# Antibody Fv variants against an Asanoa immunity protein

The target was immunity protein 8 of a polymorphic toxin system from Asanoa, or possibly one domain of it.

Target sequence: MMTLIAADGARTEDPDPATIATALRALTIENWFVILEENDDTFMQVAVKPDWFALERRAGGDETHVGAEVATIDEIIEAFQAYARQDPDWISRFTWARVRL

Starting Fv, with heavy chain (HC) and light chain (LC) each numbered sequentially: VH: QVQLVQSGAEVKKPGASVKVSCKASGYTFTSYLIHWVRQAPGQGLEWVGWISPNTGITFYAQKFRGRVTMTRDTSISTAYMELSRLRSDDTAVYYCARDGESRYISALDYWGRGTLVTVSS VL: QAVLTQPPSVSGAPGQRVTISCTGSSSNKGLPLVFHWYQQLPGTAPKLLIYGKDNRPSGVPDRFSGSKSGTSASLAITGLQAEDEADYYCQSQEYLSPNVVFGGGTQLTVL

Co-folded model of the target and the binder:
Amino acid sequence: MMTLIAADGARTEDPDPATIATALRALTIENWFVILEENDDTFMQVAVKPDWFALERRAGGDETHVGAEVATIDEIIEAFQAYARQDPDWISRFTWARVRL
Amino acid sequence: QVQLVQSGAEVKKPGASVKVSCKASGYTFTSYLIHWVRQAPGQGLEWVGWISPNTGITFYAQKFRGRVTMTRDTSISTAYMELSRLRSDDTAVYYCARDGESRYISALDYWGRGTLVTVSS
Amino acid sequence: QAVLTQPPSVSGAPGQRVTISCTGSSSNKGLPLVFHWYQQLPGTAPKLLIYGKDNRPSGVPDRFSGSKSGTSASLAITGLQAEDEADYYCQSQEYLSPNVVFGGGTQLTVL
Repeated sequence: MMTLIAADGARTEDPDPATIATALRALTIENWFVILEENDDTFMQVAVKPDWFALERRAGGDETHVGAEVATIDEIIEAFQAYARQDPDWISRFTWARVRL
Repeated sequence: QVQLVQSGAEVKKPGASVKVSCKASGYTFTSYLIHWVRQAPGQGLEWVGWISPNTGITFYAQKFRGRVTMTRDTSISTAYMELSRLRSDDTAVYYCARDGESRYISALDYWGRGTLVTVSS
Repeated sequence: QAVLTQPPSVSGAPGQRVTISCTGSSSNKGLPLVFHWYQQLPGTAPKLLIYGKDNRPSGVPDRFSGSKSGTSASLAITGLQAEDEADYYCQSQEYLSPNVVFGGGTQLTVL
């Protein structure tokens, strides 16, 4: 079971591809993130920046938490939809770097 | 060397508007956000908002929405902040500051010297 | 809007260690809270001192360090010197969030 969560408070369990695309196209500086999660430690998320998207994924813990700079929302939509159908092809589409804070 | 040069001090009456400029040099102006931060006499720092010089997209602190407008002119590497319907409690030094190169962290790595705006009757 | 709480003042003798605290609001999972520190010498603009957990910009001495625990951060200054007498501000940001919040500032006096 996966839950789609947006900054505006919208939540959808087991979202279909059209629901995912709609939520991601609604991203703005004000509605600035979307998360698609299996659980607290396993998710894909995106945050809006003025001229790029911060795509991140986590698979079980801090050591798996990586991020990528992505230019277009269409790339994000494709990644989220692949993640939702458990297709790992999205992993190789981006240049990942460890997220450290 | 990175520099942010701000316009000179302003004296305004209540109800007027003020527009402060911030000219950047020593780096690619369109690659970094510009933030505006003010400081009333004897008080702390208060964040006003930011502008992306590349896109013109802005984000303002809730307190200033409806009264502040941030713009830029990329041909002269200059950011502007305009504050309208001035009140005496808008008296402050207004700083521009560059958001650093960290893509995930909004740290303000270079600051202008500030522009004193005095609002008095 | 989140409020960042700093002590209004701290003091120390030359050569000693002082710490300045900064306490903020909670963070979301995957969107941790990030802290930065600024030094403002009298009559000057603020200067970035520490960013993130404990990163120092070029030219900042290693006697300045930062730490973080949950929603709180601390700036430590060791080997205290007269020129450290200044106001110190923390800034907090929810990771990747467009919002920025400053603490109220802490006045450091060197006795």

All structures and effects here were computed, not measured, with outcomes taken from a model's scoring of the predicted interface.

## HC Ser52Ala

HC Ser52Ala was predicted to impair binding. This CDR-H2 serine had rested against target Pro50. Alanine removed only a hydroxyl, but the mutant could not be placed reliably on the target, so the structural cause remained unclear.

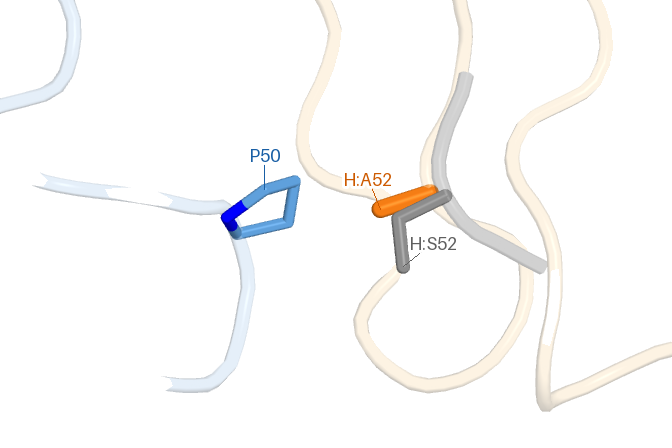
HC Ser52Ala is overlaid on the earlier pose near target Pro50, with the old side chain gray, the new one orange and target residues blue. Only one of the repeated predictions is pictured each time, with dashes for its possible hydrogen bonds; the text goes by what most predictions agree on, which may be fewer bonds.

## HC Arg103Asn + LC Lys53Trp

Computed binding went down with HC Arg103Asn + LC Lys53Trp. In CDR-H3, HC Arg103 had lain against target Trp52 and formed a salt bridge with target Glu69, while LC Lys53 in CDR-L2 only grazed target Leu101. Losing the charge pair was a plausible cost, though with two edits and no trustworthy pose it could not be singled out.

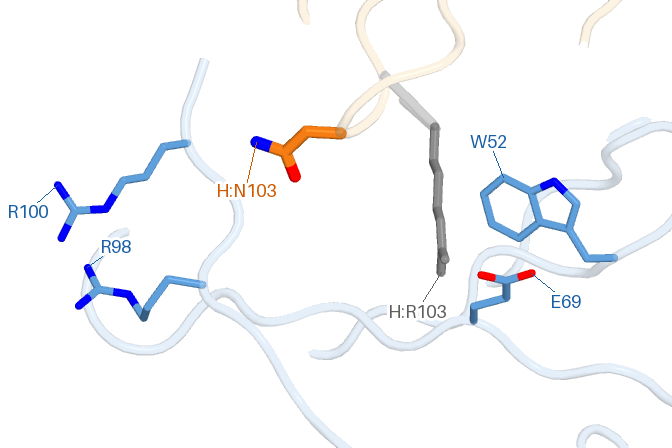
HC Arg103Asn is overlaid on the earlier pose with target Trp52, Glu69, Arg98 and Arg100.

## HC Asn54His + LC Lys53Ile

The HC Asn54His + LC Lys53Ile mutant was inferior by the score. HC Asn54 in CDR-H2 had hydrogen-bonded to target Asp51, and LC Lys53 had been marginal. A histidine ring may have fitted that bond's geometry poorly, but the binding mode was too uncertain to check.

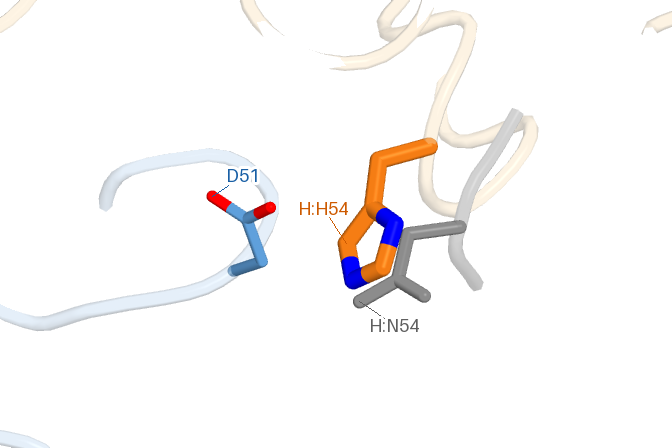
HC Asn54His is shown beside target Asp51.

## LC Leu31Val + LC Leu96Ser

LC Leu31Val + LC Leu96Ser sent computed binding down, leaving the starting design as the incumbent. LC Leu31 in CDR-L1 had nestled against target Trp32 and Phe33. LC Leu96 in CDR-L3 had covered target Ala47 and Ala54 and made a backbone hydrogen bond with target Lys49. No dependable pose emerged, but shortening both leucines probably sacrificed hydrophobic contact.

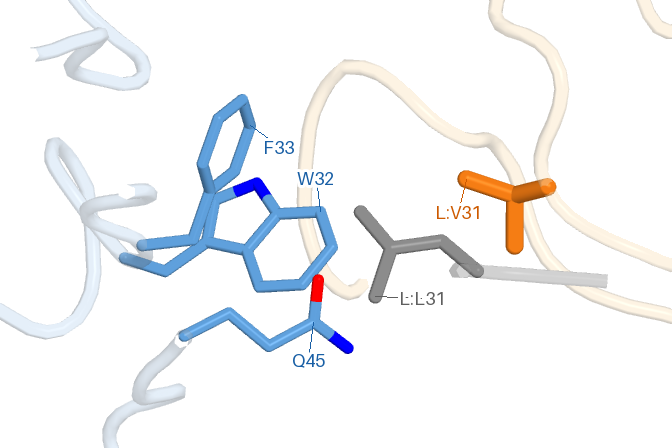
LC Leu31Val is superimposed on the earlier pose near target Trp32, Phe33 and Gln45.

## HC Tyr104Arg

HC Tyr104Arg was predicted to improve binding greatly, and this mutant became the incumbent. The CDR-H3 tyrosine had leaned on target Trp52 and Ala54. Arginine kept the tryptophan contact, gave up the alanine and added a salt bridge to target Glu56. The gain likely arose because arginine can lie along an aromatic ring while presenting its charged tip to a nearby carboxylate.

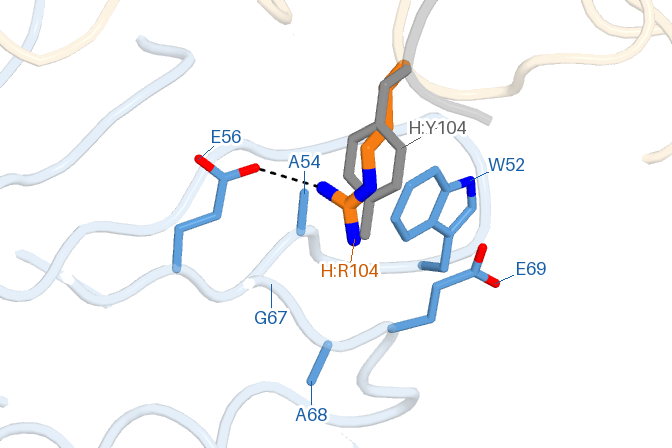
HC Tyr104Arg is shown among target residues including Trp52, Ala54, Glu56 and Glu69.

## LC Ser97Asn

With LC Ser97Asn, computed binding fell below that of the new incumbent. Both side chains at this CDR-L3 position touched target Trp32, so the contacts did not explain the drop.

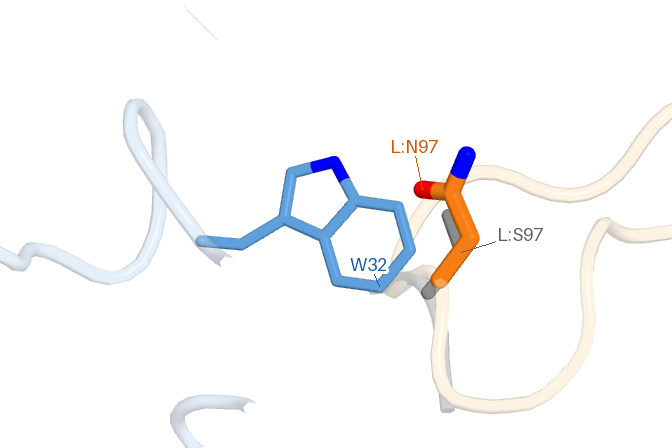
LC Ser97Asn is shown next to target Trp32.

## LC Ser97Tyr

LC Ser97Tyr was inferior to the incumbent by the score. Tyrosine stayed against target Trp32 and added a hydrogen bond to the backbone of target Ile29, while HC Arg103 gained a backbone hydrogen bond with target Lys49. However, LC Pro98 lost its contact with target Trp32. The larger residue may have disturbed the loop's fit around that ring by more than the extra bonds could repay.

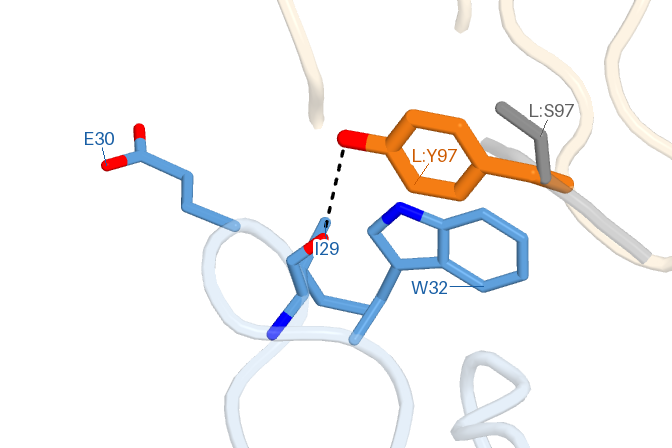
LC Ser97Tyr is shown with target Ile29, Glu30 and Trp32.

## LC Gly30Ala + LC Leu31Met

Computed binding went up with LC Gly30Ala + LC Leu31Met, and both CDR-L1 edits were carried forward. LC Gly30 had offered a backbone hydrogen bond to target Gln45, and alanine supplied a methyl group that met target Phe43. Methionine retained the leucine's contacts with target Trp32 and Phe33 and also reached Gln45. A small added group beside a flexible, unbranched chain may have fitted this aromatic patch more closely, although neither edit was tested alone.

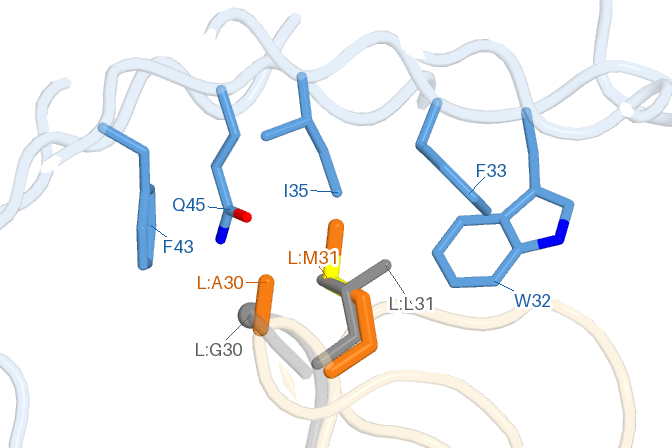
LC Gly30Ala + LC Leu31Met is shown against target Trp32, Phe33, Ile35, Phe43 and Gln45.

## HC Thr58Ile + LC Asn28Asp

HC Thr58Ile + LC Asn28Asp was predicted to impair binding severely. HC Thr58 in CDR-H2 had brushed target Ile29, whereas isoleucine made no consistent contact. In CDR-L1, aspartate skimmed target Phe33 and Ile35 much as asparagine had.

The clearer losses were nearby: HC Thr55 parted from target Pro50, HC Phe59 from target Glu30, and LC Ala30 from target Phe43. This suggested that one or both peripheral residues helped position their neighbours.

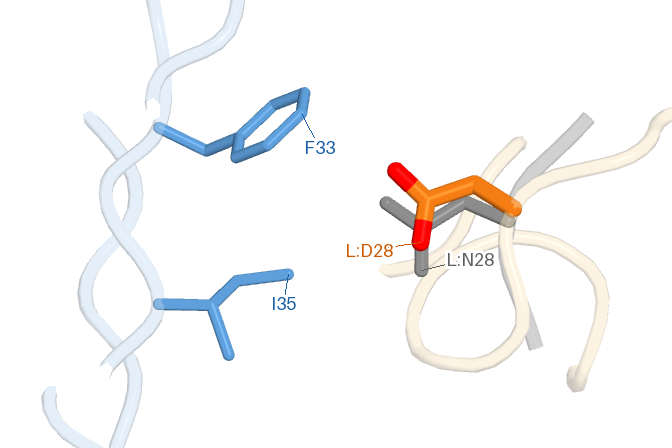
LC Asn28Asp is shown near target Phe33 and Ile35.

## HC Arg104Trp + LC Met31Leu

By the score, HC Arg104Trp + LC Met31Leu was far inferior. Tryptophan found no lasting partner, forfeiting the arginine's salt bridge to target Glu56 and its contact with target Trp52. The restored LC leucine still met target Trp32, Phe33 and Gln45, along with Ile35. That made the HC edit the likelier culprit, consistent with the earlier single edit at that position, though this pair could not prove it.

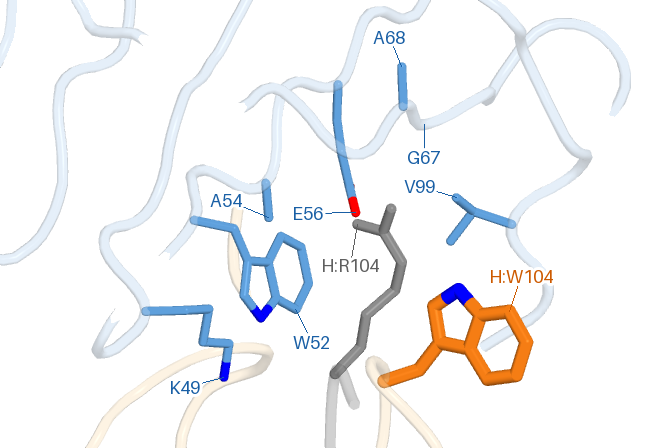
HC Arg104Trp is shown among target residues including Lys49, Trp52, Ala54 and Glu56.

## HC Phe59Asp + LC Ala30Leu

Computed binding dropped sharply for HC Phe59Asp + LC Ala30Leu. HC Phe59 in CDR-H2 had covered target Ile29 and Glu30, and LC Ala30 had abutted target Phe43. The model settled on no convincing arrangement for this mutant. Aspartate may have been repelled by target Glu30, and leucine may have overfilled a space suited to a methyl group.

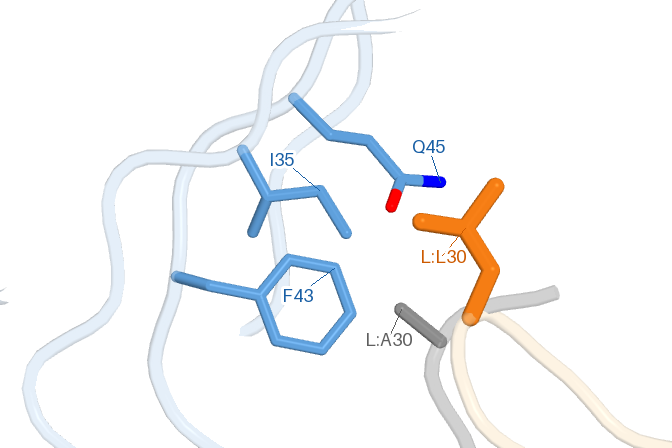
LC Ala30Leu is overlaid on the earlier pose beside target Ile35, Phe43 and Gln45.

## HC Ser102Asn + LC Glu94Gln

HC Ser102Asn + LC Glu94Gln was superior by the score and became the incumbent. Neither residue at HC position 102, in CDR-H3, engaged the target steadily. In CDR-L3, glutamine settled against target Trp32, which glutamate had hardly reached. Elsewhere, HC Arg103 gained a backbone hydrogen bond with target Lys49, and LC Leu96 left target Ala54.

Removing a negative charge may have eased the approach to this acidic target, but an indirect contribution from the HC edit remained possible.

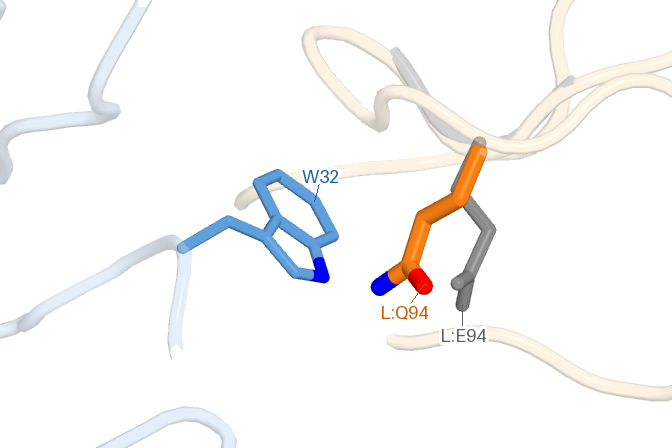
LC Glu94Gln is shown beside target Trp32.

## HC Leu33Ile + HC Trp50Tyr

The pair HC Leu33Ile + HC Trp50Tyr was predicted to impair binding. In CDR-H1, isoleucine made fuller contact with target Pro50 than leucine had. In CDR-H2, however, tryptophan had spanned target Ile29 and Pro50, and tyrosine reached only the proline. HC Arg104 picked up target Val99 and LC Leu96 regained target Ala54, but these additions apparently did not offset the smaller ring's reduced coverage.

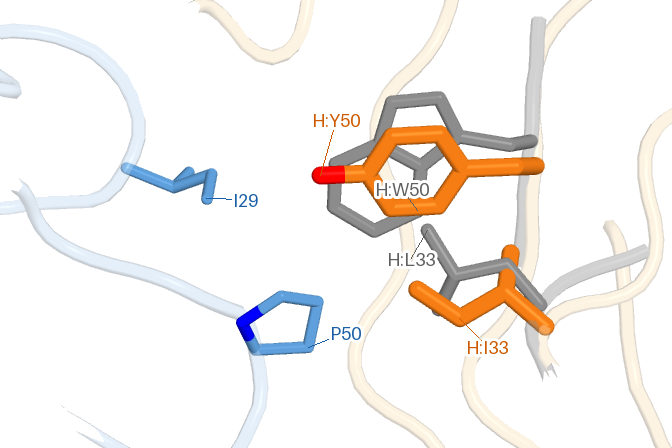
HC Leu33Ile + HC Trp50Tyr is shown with target Ile29 and Pro50.

## HC Trp50Val

HC Trp50Val alone drove computed binding far down. Valine held neither target Ile29 nor Pro50, and the surrounding contacts shifted. HC Ser52 traded target Pro50 for a hydrogen bond to target Asp51, HC Asn54 lost its own bond to that aspartate, and LC Pro32 left target Leu101. New contacts from HC Leu33 to target Pro50 and HC Arg104 to target Val99 did not compensate. Both replacements at this position suggested that the broad indole was needed to bridge two target loops.

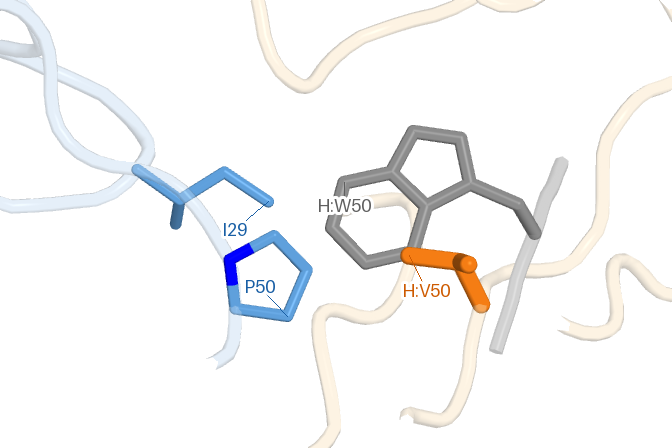
HC Trp50Val is shown near target Ile29 and Pro50.

## LC Gln94Tyr + LC Ser97Leu

LC Gln94Tyr + LC Ser97Leu came out inferior by the score. Tyrosine lost the glutamine's contact with target Trp32, while leucine touched that ring as serine had. LC Lys29 also stopped resting against target Asp40. Every mutant with a larger residue at LC position 97 had fared worse, hinting at limited room, although here the tyrosine could have been responsible.

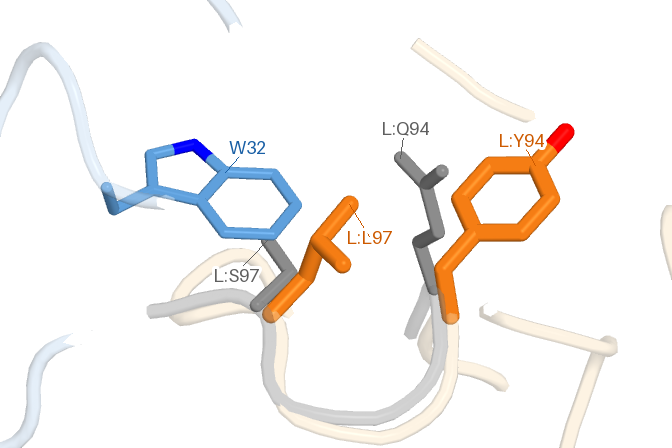
LC Gln94Tyr + LC Ser97Leu is shown around target Trp32.

## The resulting design and what the predictions favored

The best design overall carried HC Ser102Asn + HC Tyr104Arg + LC Gly30Ala + LC Leu31Met + LC Glu94Gln, and its computed binding was far above that of the start.

Final sequence: VH: QVQLVQSGAEVKKPGASVKVSCKASGYTFTSYLIHWVRQAPGQGLEWVGWISPNTGITFYAQKFRGRVTMTRDTSISTAYMELSRLRSDDTAVYYCARDGENRRISALDYWGRGTLVTVSS VL: QAVLTQPPSVSGAPGQRVTISCTGSSSNKAMPLVFHWYQQLPGTAPKLLIYGKDNRPSGVPDRFSGSKSGTSASLAITGLQAEDEADYYCQSQQYLSPNVVFGGGTQLTVL

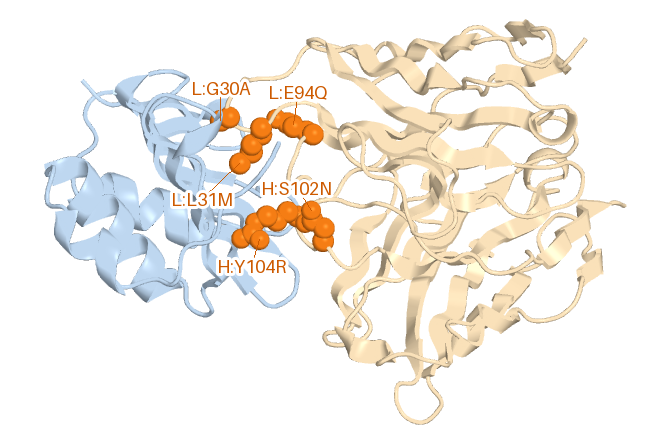
The whole final complex is shown with the target pale blue, the binder pale orange and side chains that differ from the start as orange spheres.

In CDR-H3, the predictions favored arginines at HC 103 and 104, both lying against target Trp52 and pairing with target Glu69 and Glu56, respectively. In CDR-H2, they favored tryptophan at HC 50 across target Ile29 and Pro50, with serine at HC 52. Paired edits gave weaker support for keeping HC Asn54 at target Asp51 and HC Phe59 over target Ile29 and Glu30.

The target's aromatic patch of Trp32, Phe33 and Phe43 was best served by alanine at LC 30, methionine at LC 31, neutral glutamine at LC 94 and a small serine at LC 97. LC Tyr95, never varied, hydrogen-bonded to target Glu56, while hydrophobic LC Leu96 covered target Ala47.

By these predictions, the changes to avoid were shrinking HC Trp50, removing either CDR-H3 arginine and enlarging LC Ser97. Bulky residues at LC 30 or 94 and new aspartates at HC 59 or LC 28 also looked unfavorable, though each was tried only alongside another edit.